An arginine in a helix of the target, pyridoxamine 5'-phosphate oxidase from Microbacteriaceae, lay at the centre of a strongly basic site, which a nanobody covered mainly with its CDR3 loop. Every structure and every effect on binding described here was predicted by computation, and none was measured.

Target sequence: MRHGWITTLRRDGSPRTSRVWFVESGGGIWLATAEANRKVADIRRDARSTFAIEGCHGAQAMTASIEPIDSELGVLASFKRDYDGWDAADSAVDGPRVLIRLTPASHVSL

Starting nanobody: QVQLVESGGGSVQAGGSLRLSCVASGDTDSIQVYGWFRQAPGKEREGVAALIPLLGKTYYADSVKGRFTVSLDNAKNTVYLQMNSLKPEDTALYYCAASLYYDDDDLHPSDYDYWGQGTQVTVSA

Computed backbone of the complex, before any changes:
């Protein structure tokens, strides 16, 4: 099981840092969380994010997007494989769930 | 929309107790977290306690742990703050707040959308 740290932005621009399970797929990093979690609201307001893999060096600038929980069945299968059969789509405890997709942030060289 | 109305503030001697109440009305089924905040004169608003109804989790500022208890009566849509062993430094205007989102530590005032008008608590030495 692997943990990472996602940073999102509060309304006042201050950072919110959360420890999360994640999977890597299709050149991106994927999380699953309750739609009612505050990091989802942060990302919908401002897609700027960072991600750091626990035990590895450095955080990376990321662009975050919210995706439907069933939009990437391969991602759900990876969560089940890598986290002791965890069903990332299970809504019984904390309600409807979503995926967060993190991709490296772009920059423009001038 | 959500409305929050606090009550139960007052004056008490150090070492005393008070219980604050916050009645929520409107779209209360959408509330994911209740928070209690306080603001002393000349200071910034600070988090005191929070409760996530869906998860049954509570959080407290270090300054009030062991003395204050947050609770919810879901049938009455009423959040309580039981304040025991009160100290002069607890003197402040106390606010009830609510949000449609929750986190692992919900003591940040910028995270809350709905606020009550506040109820004054004054603790004499």
């Amino acid at each position: 099981m692997r943990h990472g740290w996602i940073t999102t932005l509060r309304r006042d621009g201050s950072p919110r840092t959360s420890r999360v399970w994640f999977v890597e797929s299709g050149g991106g990093i994927w999380l699953a969380t309750a739609e009612a979690n505050r990091k989802v609201a942060d990302i919908r307001r401002d897609a700027r994010s960072t991600f750091a893999i626990e035990g590895c060096h450095g955080a990376q600038a990321m662009t975050a997007s919210i995706e439907p929980i069933d939009s990437e069945l391969g991602v759900l299968a990876s969560f089940k494989r890598d986290y002791d059969g965890w069903d990332a789509a299970d809504s019984a405890v904390d309600g409807p769930r979503v995926l967060i997709r993190l991709t490296p942030a772009s920059h423009v060289s001038l | 929309q959500v409305q929050l109305v606090e009550s139960g503030g007052g004056s008490v001697q150090a070492g005393g107790s008070l219980r604050l109440s916050c009645v929520a009305s409107g779209d209360t089924d959408s509330i994911q977290v209740y928070g209690w905040f306080r603001q002393a004169p000349g200071k910034e608003r600070e988090g005191v306690a929070a409760l996530i109804p869906l998860l049954g989790k509570t959080y407290y500022a270090d300054s009030v742990k062991g003395r204050f208890t947050v609770s919810l009566d879901n049938a009455k849509n009423t959040v309580y703050l039981q304040m025991n062993s009160l100290k002069p430094e607890d003197t402040a205007l106390y606010y009830c707040a609510a949000s449609l989102y929750y986190d692992d530590d919900d003591l940040h005032p910028s995270d809350y959308d709905y606020w009550g008008q506040g109820t004054q608590v004054t603790v004499s030495a």

With each chain numbered sequentially, not by an antibody scheme, that arginine was Arg38. The target's Arg10, Arg11, Arg16 and Lys39 added positive charge, while its loops supplied Ala36, Asn37 and the acidic Asp94. Each design made substitutions in the best nanobody so far, called the reference.

The first design combined L55Y, L100I, Y102Q and D111R. In the starting nanobody, Leu55 rested on target Asp94, Leu100 grazed Ala36, Tyr102 shared backbone hydrogen bonds with Ala36 and Arg38, and Asp111 formed salt bridges to Arg10, Arg16 and Arg38. The predicted effect was strongly negative, and the nanobody could not be placed reliably. Charge repulsion between its new Arg111 and the target's arginines was the likeliest cause, though this was not isolated.

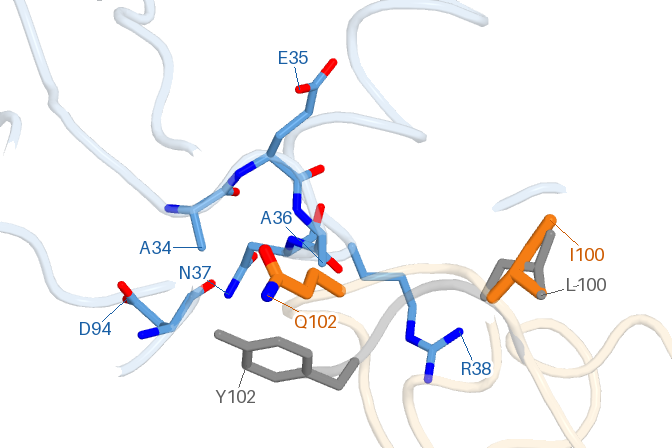
Y102Q and L100I laid onto the reference pose near target Ala36, Arg38 and Asp94, with old side chains gray, new ones orange and target residues blue. Throughout, dashed lines are the polar contacts of just the one model drawn; some don't hold up in repeat predictions, and the text doesn't count them.

D103N neutralized a CDR3 aspartate that paired with target Arg16 and lay against Arg38. The design ranked lower. Asn103 still touched Arg38, but the Arg16 salt bridge disappeared, as did the one between binder Asp106 and Arg38. Since asparagine nearly matches aspartate in shape, the missing charge probably explained the loss.

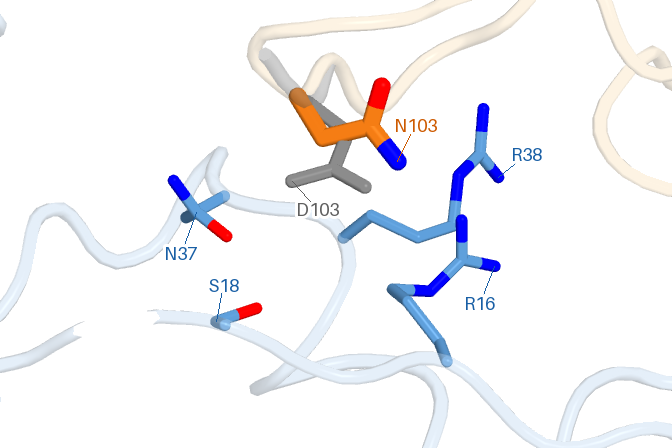
D103N beside target Arg16 and Arg38.

Next came I52Q, L100K, Y102F and H108Y. Binder Ile52 had no lasting contact, Leu100 and Tyr102 lay by target Ala36, and His108 leaned on Arg10. The set was predicted to be tolerated, without gain, and the reference stayed. The new residues reproduced the old contacts, suggesting that the hydroxyl of Tyr102 was dispensable.

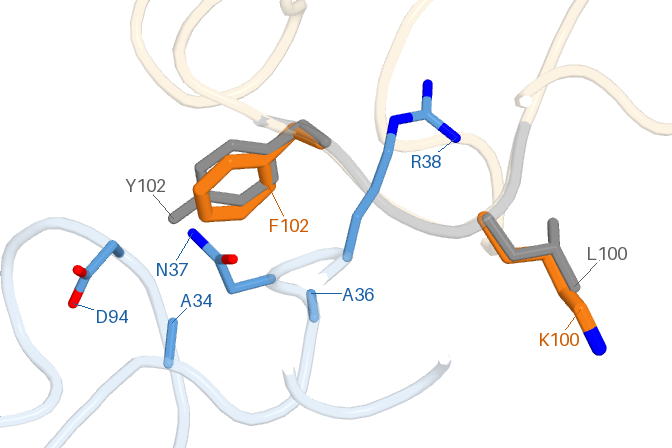
Y102F and L100K with target Ala36, Asn37 and Arg38.

L100P replaced the CDR3 leucine that only brushed target Ala36. The modelled interface improved, and this design became the reference. Proline touched Ala36 just as lightly, so the contacts offered no explanation. Its ring restricts the backbone and may have steadied the loop in its bound shape.

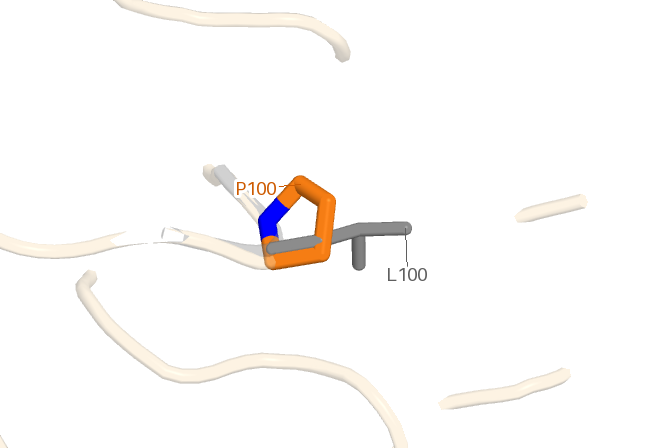
L100P, with no target residue near enough to be drawn.

L54H and Y101L altered a CDR2 leucine resting on target Asp94 and a CDR3 tyrosine spread across Ala36, Asn37, Arg38 and Ala41. The pair was predicted to be advantageous and was carried forward. His54 only skimmed target Val93 and Asp94, while Leu101 kept Ala36 and Arg38. Binder Tyr102 gained a backbone hydrogen bond to Asn37, and binder Asp103 gave up its Arg16 salt bridge, now bonding to the backbone of Arg38 and Lys39 and pairing with the Lys39 side chain. The smaller residue at 101 may have let the loop settle differently, though neither substitution was tested alone.

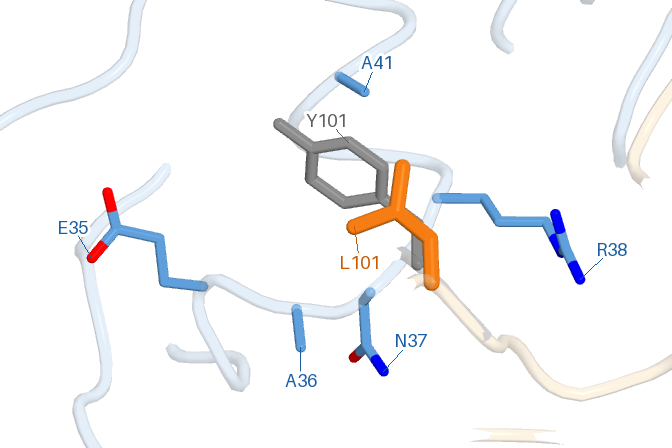
Y101L against target Ala36, Asn37, Arg38 and Ala41.

V33Q changed a CDR1 valine at the fringe of target Arg38, and D111S changed the aspartate bridging Arg10, Arg16 and Arg38. This design ranked far lower. Gln33 gained a hydrogen bond to Arg38, and Ser111 kept its backbone bond there, but the salt bridges of position 111 were gone. New ones from binder Asp103 and Asp106 apparently could not replace a carboxylate set within the arginine cluster.

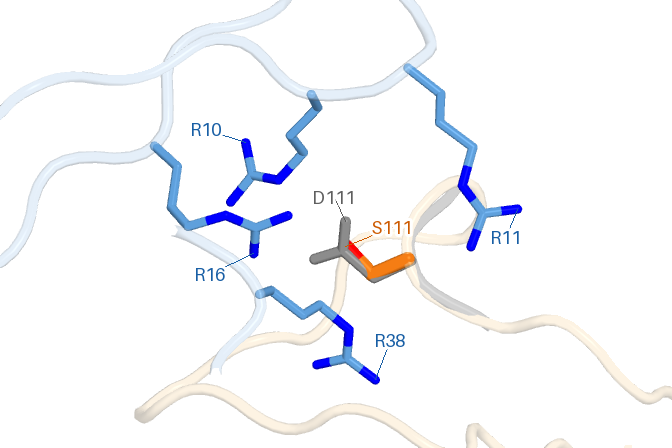
D111S among target Arg10, Arg11, Arg16 and Arg38.

Another design joined L55F, Y102R, D103G and D113R. Binder Leu55 lay near target Val93 and Asp94, Tyr102 and Asp103 held the stretch from Ala36 to Lys39, and Asp113 paired with Arg11. The substitutions were predicted to be severely damaging, and no dependable complex emerged. Removing two acids while adding two arginines probably made CDR3 a poor match for so basic a surface.

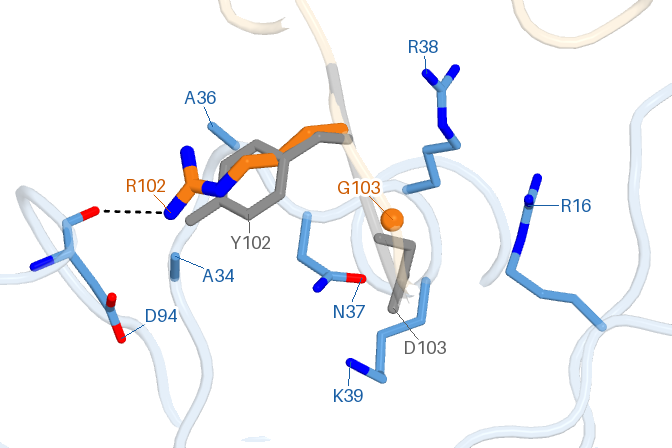
Y102R and D103G with target Arg16, Arg38, Lys39 and Asp94.

I31V, at a CDR1 position without steady contact, accompanied D103L, at the aspartate bonded to target Arg38 and Lys39. The modelled interface deteriorated sharply. Leu103 merely lay against Arg38, and binder Leu101 and Asp106 lost their polar links to that arginine. Leucine's side chain cannot accept hydrogen bonds, a likely reason for the decline even though binder Asp104 took over the pairing with Lys39.

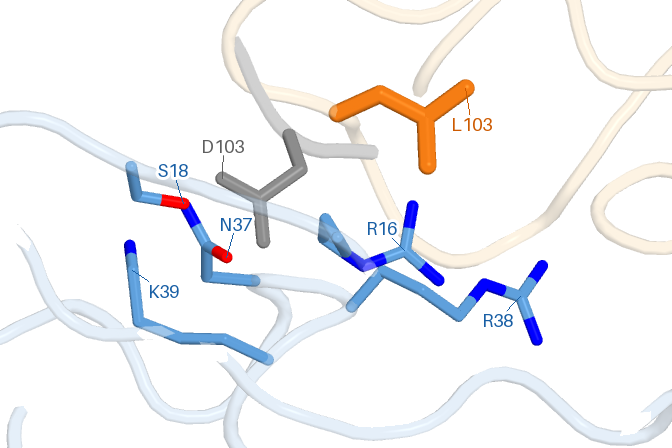
D103L near target Arg16, Asn37, Arg38 and Lys39.

P100R, Y102G, D103E and D106F all fell in CDR3, where Pro100 and Tyr102 bordered target Ala36, Asp103 engaged Arg38 and Lys39, and Asp106 paired with Arg38. The predicted effect was heavily negative, leaving the binding mode uncertain. Losing a proline and gaining a glycine may have loosened the loop, which also became less acidic.

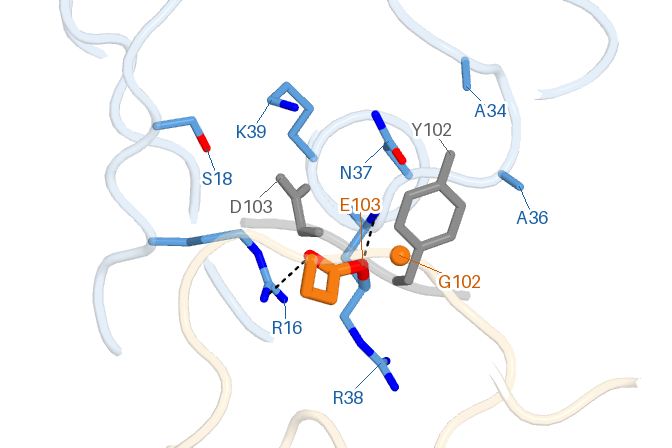
D103E and Y102G with target Arg16, Ala36, Arg38 and Lys39.

S99Y and Y102L replaced a serine hydrogen-bonded to target Arg38 and the tyrosine lying on Ala36. The design fell far below the reference in rank and yielded no trustworthy pose. A bulky ring may not have fitted where serine approached Arg38, but the loss of Tyr102 could also have contributed.

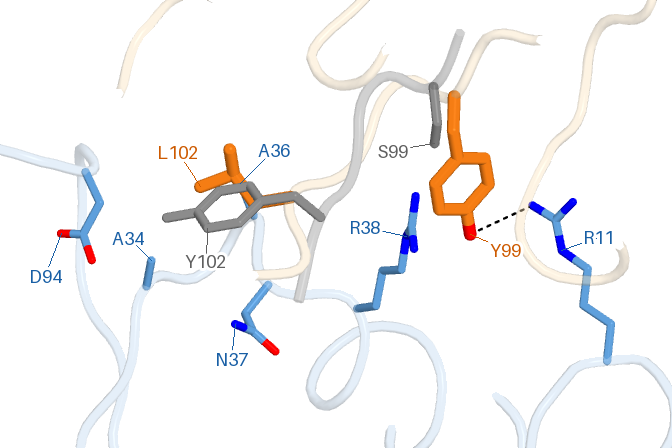
Y102L and S99Y with target Arg11, Ala36 and Arg38.

S30K and P53R, at positions lacking steady contact, came with L101Y and Y102W, at residues lining target Ala36 and Arg38. The predicted effect was negative. Both aromatic residues kept backbone bonds to Arg38, but binder Asp103 returned to Arg16 and lost its polar hold on Arg38 and Lys39. This reversal supported the idea that tyrosine at 101 disfavored that arrangement.

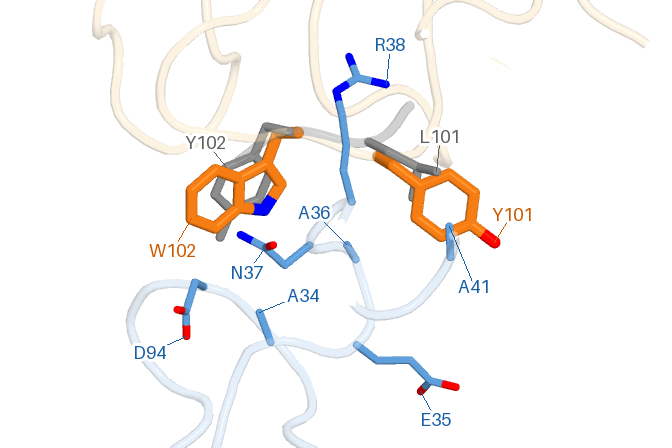
Y102W and L101Y beside target Ala36, Arg38 and Ala41.

Y102H and D113E modified the ring on target Ala36 and the aspartate paired with Arg11. The modelled interface deteriorated greatly. His102 preserved the backbone bonds but no longer packed against Ala36, Glu113 made no lasting contact, and binder Asp111 lost its backbone bond to Arg11. Keeping the charge at 113 did not keep the salt bridge, perhaps because side-chain length mattered too.

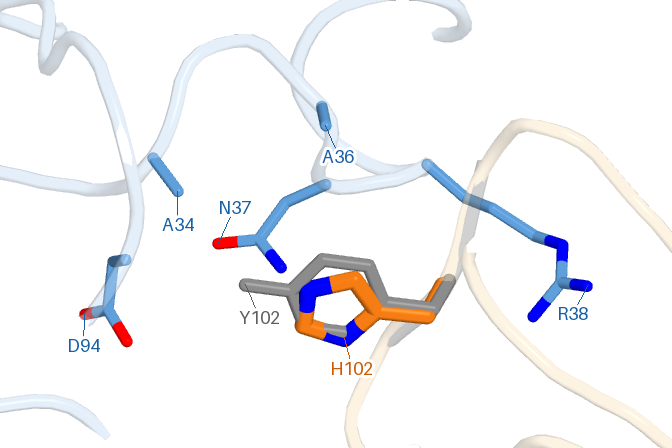
Y102H near target Ala36, Asn37 and Arg38.

Y102K, D103Q, S110G and D111S were made together. Binder Tyr102 and Asp103 ran along target Ala36 to Lys39, Ser110 met Arg11 and Asp12, and Asp111 sat in the arginine cluster. The combination was predicted to be highly damaging, with no reliable placement. Both aspartates had also been removed in earlier lower-ranked designs, making their loss a plausible cause.

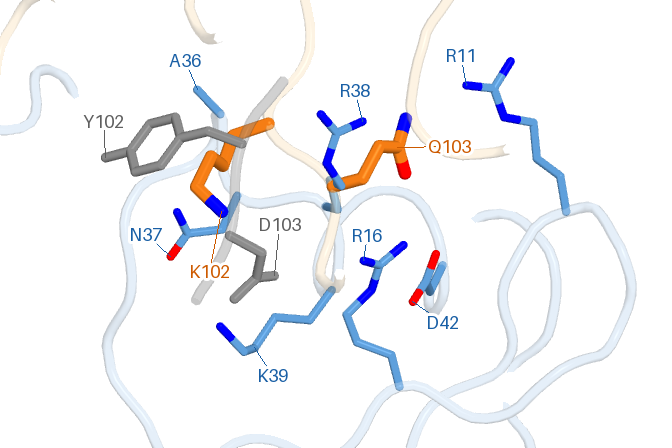
Y102K and D103Q laid onto the reference pose near target Arg16, Asn37, Arg38 and Lys39.

L101W and H108E exchanged the leucine on target Ala36 and Arg38 and the histidine on Arg10. The design ranked much lower. Trp101 reached Asn37 and Ala41, as the original tyrosine had, while binder Tyr102 and Asp103 lost hydrogen bonds to Asn37 and Arg38, respectively. Glu108 touched Arg10 without forming a salt bridge. Bulk at 101 may again have displaced its neighbours.

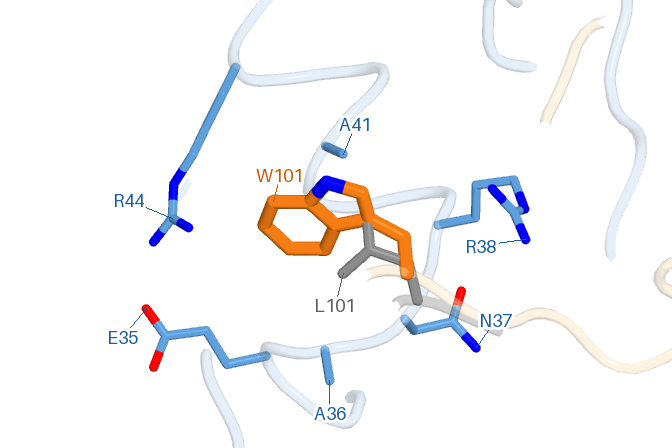
L101W with target Ala36, Asn37, Arg38 and Ala41.

D103L was then made alone, removing the carboxylate held by target Arg38 and Lys39. Its predicted effect was strongly negative. Leu103 retained only packing against Arg38, and binder Leu101 and Asp106 again lost polar contacts with it. This substitution was therefore enough to account for the earlier result with I31V.

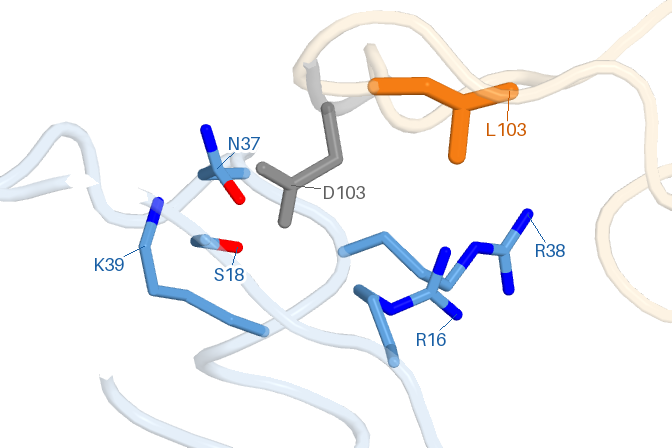
D103L beside target Arg16, Ser18, Arg38 and Lys39.

D29S, I31V and Q32K in CDR1 were combined with Y102K. Binder Asp29 and Ile31 had no steady partners, whereas Gln32 and Tyr102 both rested on target Ala36. The modelled interface improved, and all four substitutions entered the reference. Ser29 and Val31 remained out of contact, and Lys32 stayed on Ala36. Lys102 kept the backbone bonds to Ala36 and Arg38, hydrogen-bonded to Asn37 and formed a salt bridge with Asp94. Binder His54 and Leu55 also engaged Asp94, and binder Asp105 paired with Arg10. Reaching the site's acidic edge plausibly helped, although no single substitution could be credited. Unlike the earlier designs with lysine or arginine at 102, this one retained the CDR3 aspartates.

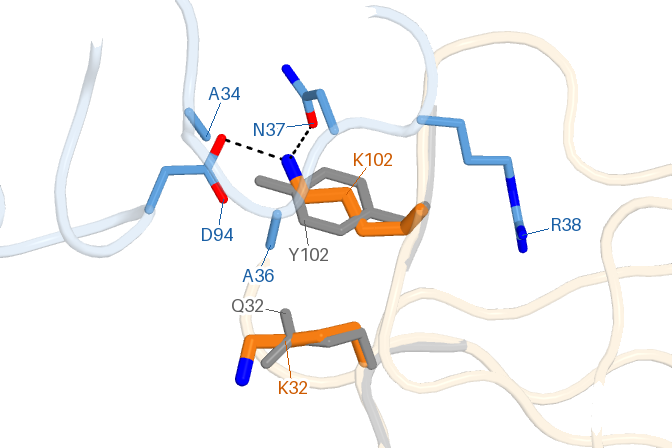
Y102K and Q32K with target Ala36, Asn37, Arg38 and Asp94.

L101R and K102S replaced the leucine against target Ala36 and Arg38 and the lysine paired with Asp94. The design ranked far lower. Arg101 bonded to the target backbone from Glu35 to Asn37 but came close to the like-charged Arg44. Ser102 kept only its backbone bond with Arg38, and binder Lys32, His54 and Leu55 lost contacts with Ala36 or Asp94. Repulsion and the release of Asp94 probably outweighed the new hydrogen bonds.

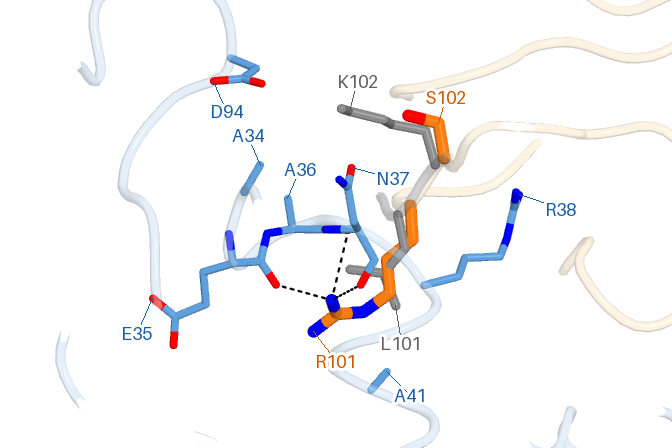
L101R and K102S with target Glu35, Ala36, Asn37, Arg38 and Asp94.

The best design overall carried D29S, I31V, Q32K, L54H, L100P, Y101L and Y102K. It ranked far higher than the starting nanobody, and its interface was predicted with confidence.

Final nanobody: QVQLVESGGGSVQAGGSLRLSCVASGDTSSVKVYGWFRQAPGKEREGVAALIPHLGKTYYADSVKGRFTVSLDNAKNTVYLQMNSLKPEDTALYYCAASPLKDDDDLHPSDYDYWGQGTQVTVSA

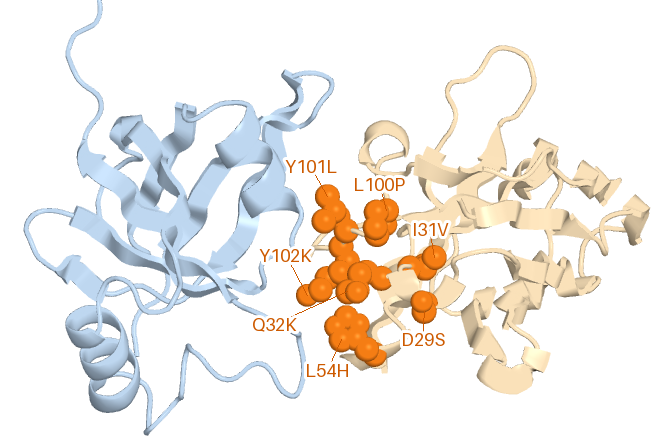
The whole final complex, with the target pale blue, the binder pale orange and side chains that differ from the start as orange spheres.

Against this target, the predictions favored an acidic CDR3 fitted around Arg38. Binder Asp111 served the target's Arg10 and Arg16, Asp103 held Lys39 and the backbone of Arg38, and Asp105, Asp106 and Asp113 paired with Arg10, Arg38 and Arg11, respectively. Of these, only Asp103 was tested alone. The preferred binder also had a small polar Ser99 bonded to target Arg38, proline at 100, a compact hydrophobic leucine at 101, and a lysine at 102 that maintained the backbone pairing while joining His54 and Leu55 at target Asp94.

The predictions disfavored designs that neutralized or reversed the binder's aspartates, lengthened the acid at 113, or put bulky side chains at 99 or 101. Positive charge appeared useful where it could reach target Asp94, and costly where it faced the target's arginines.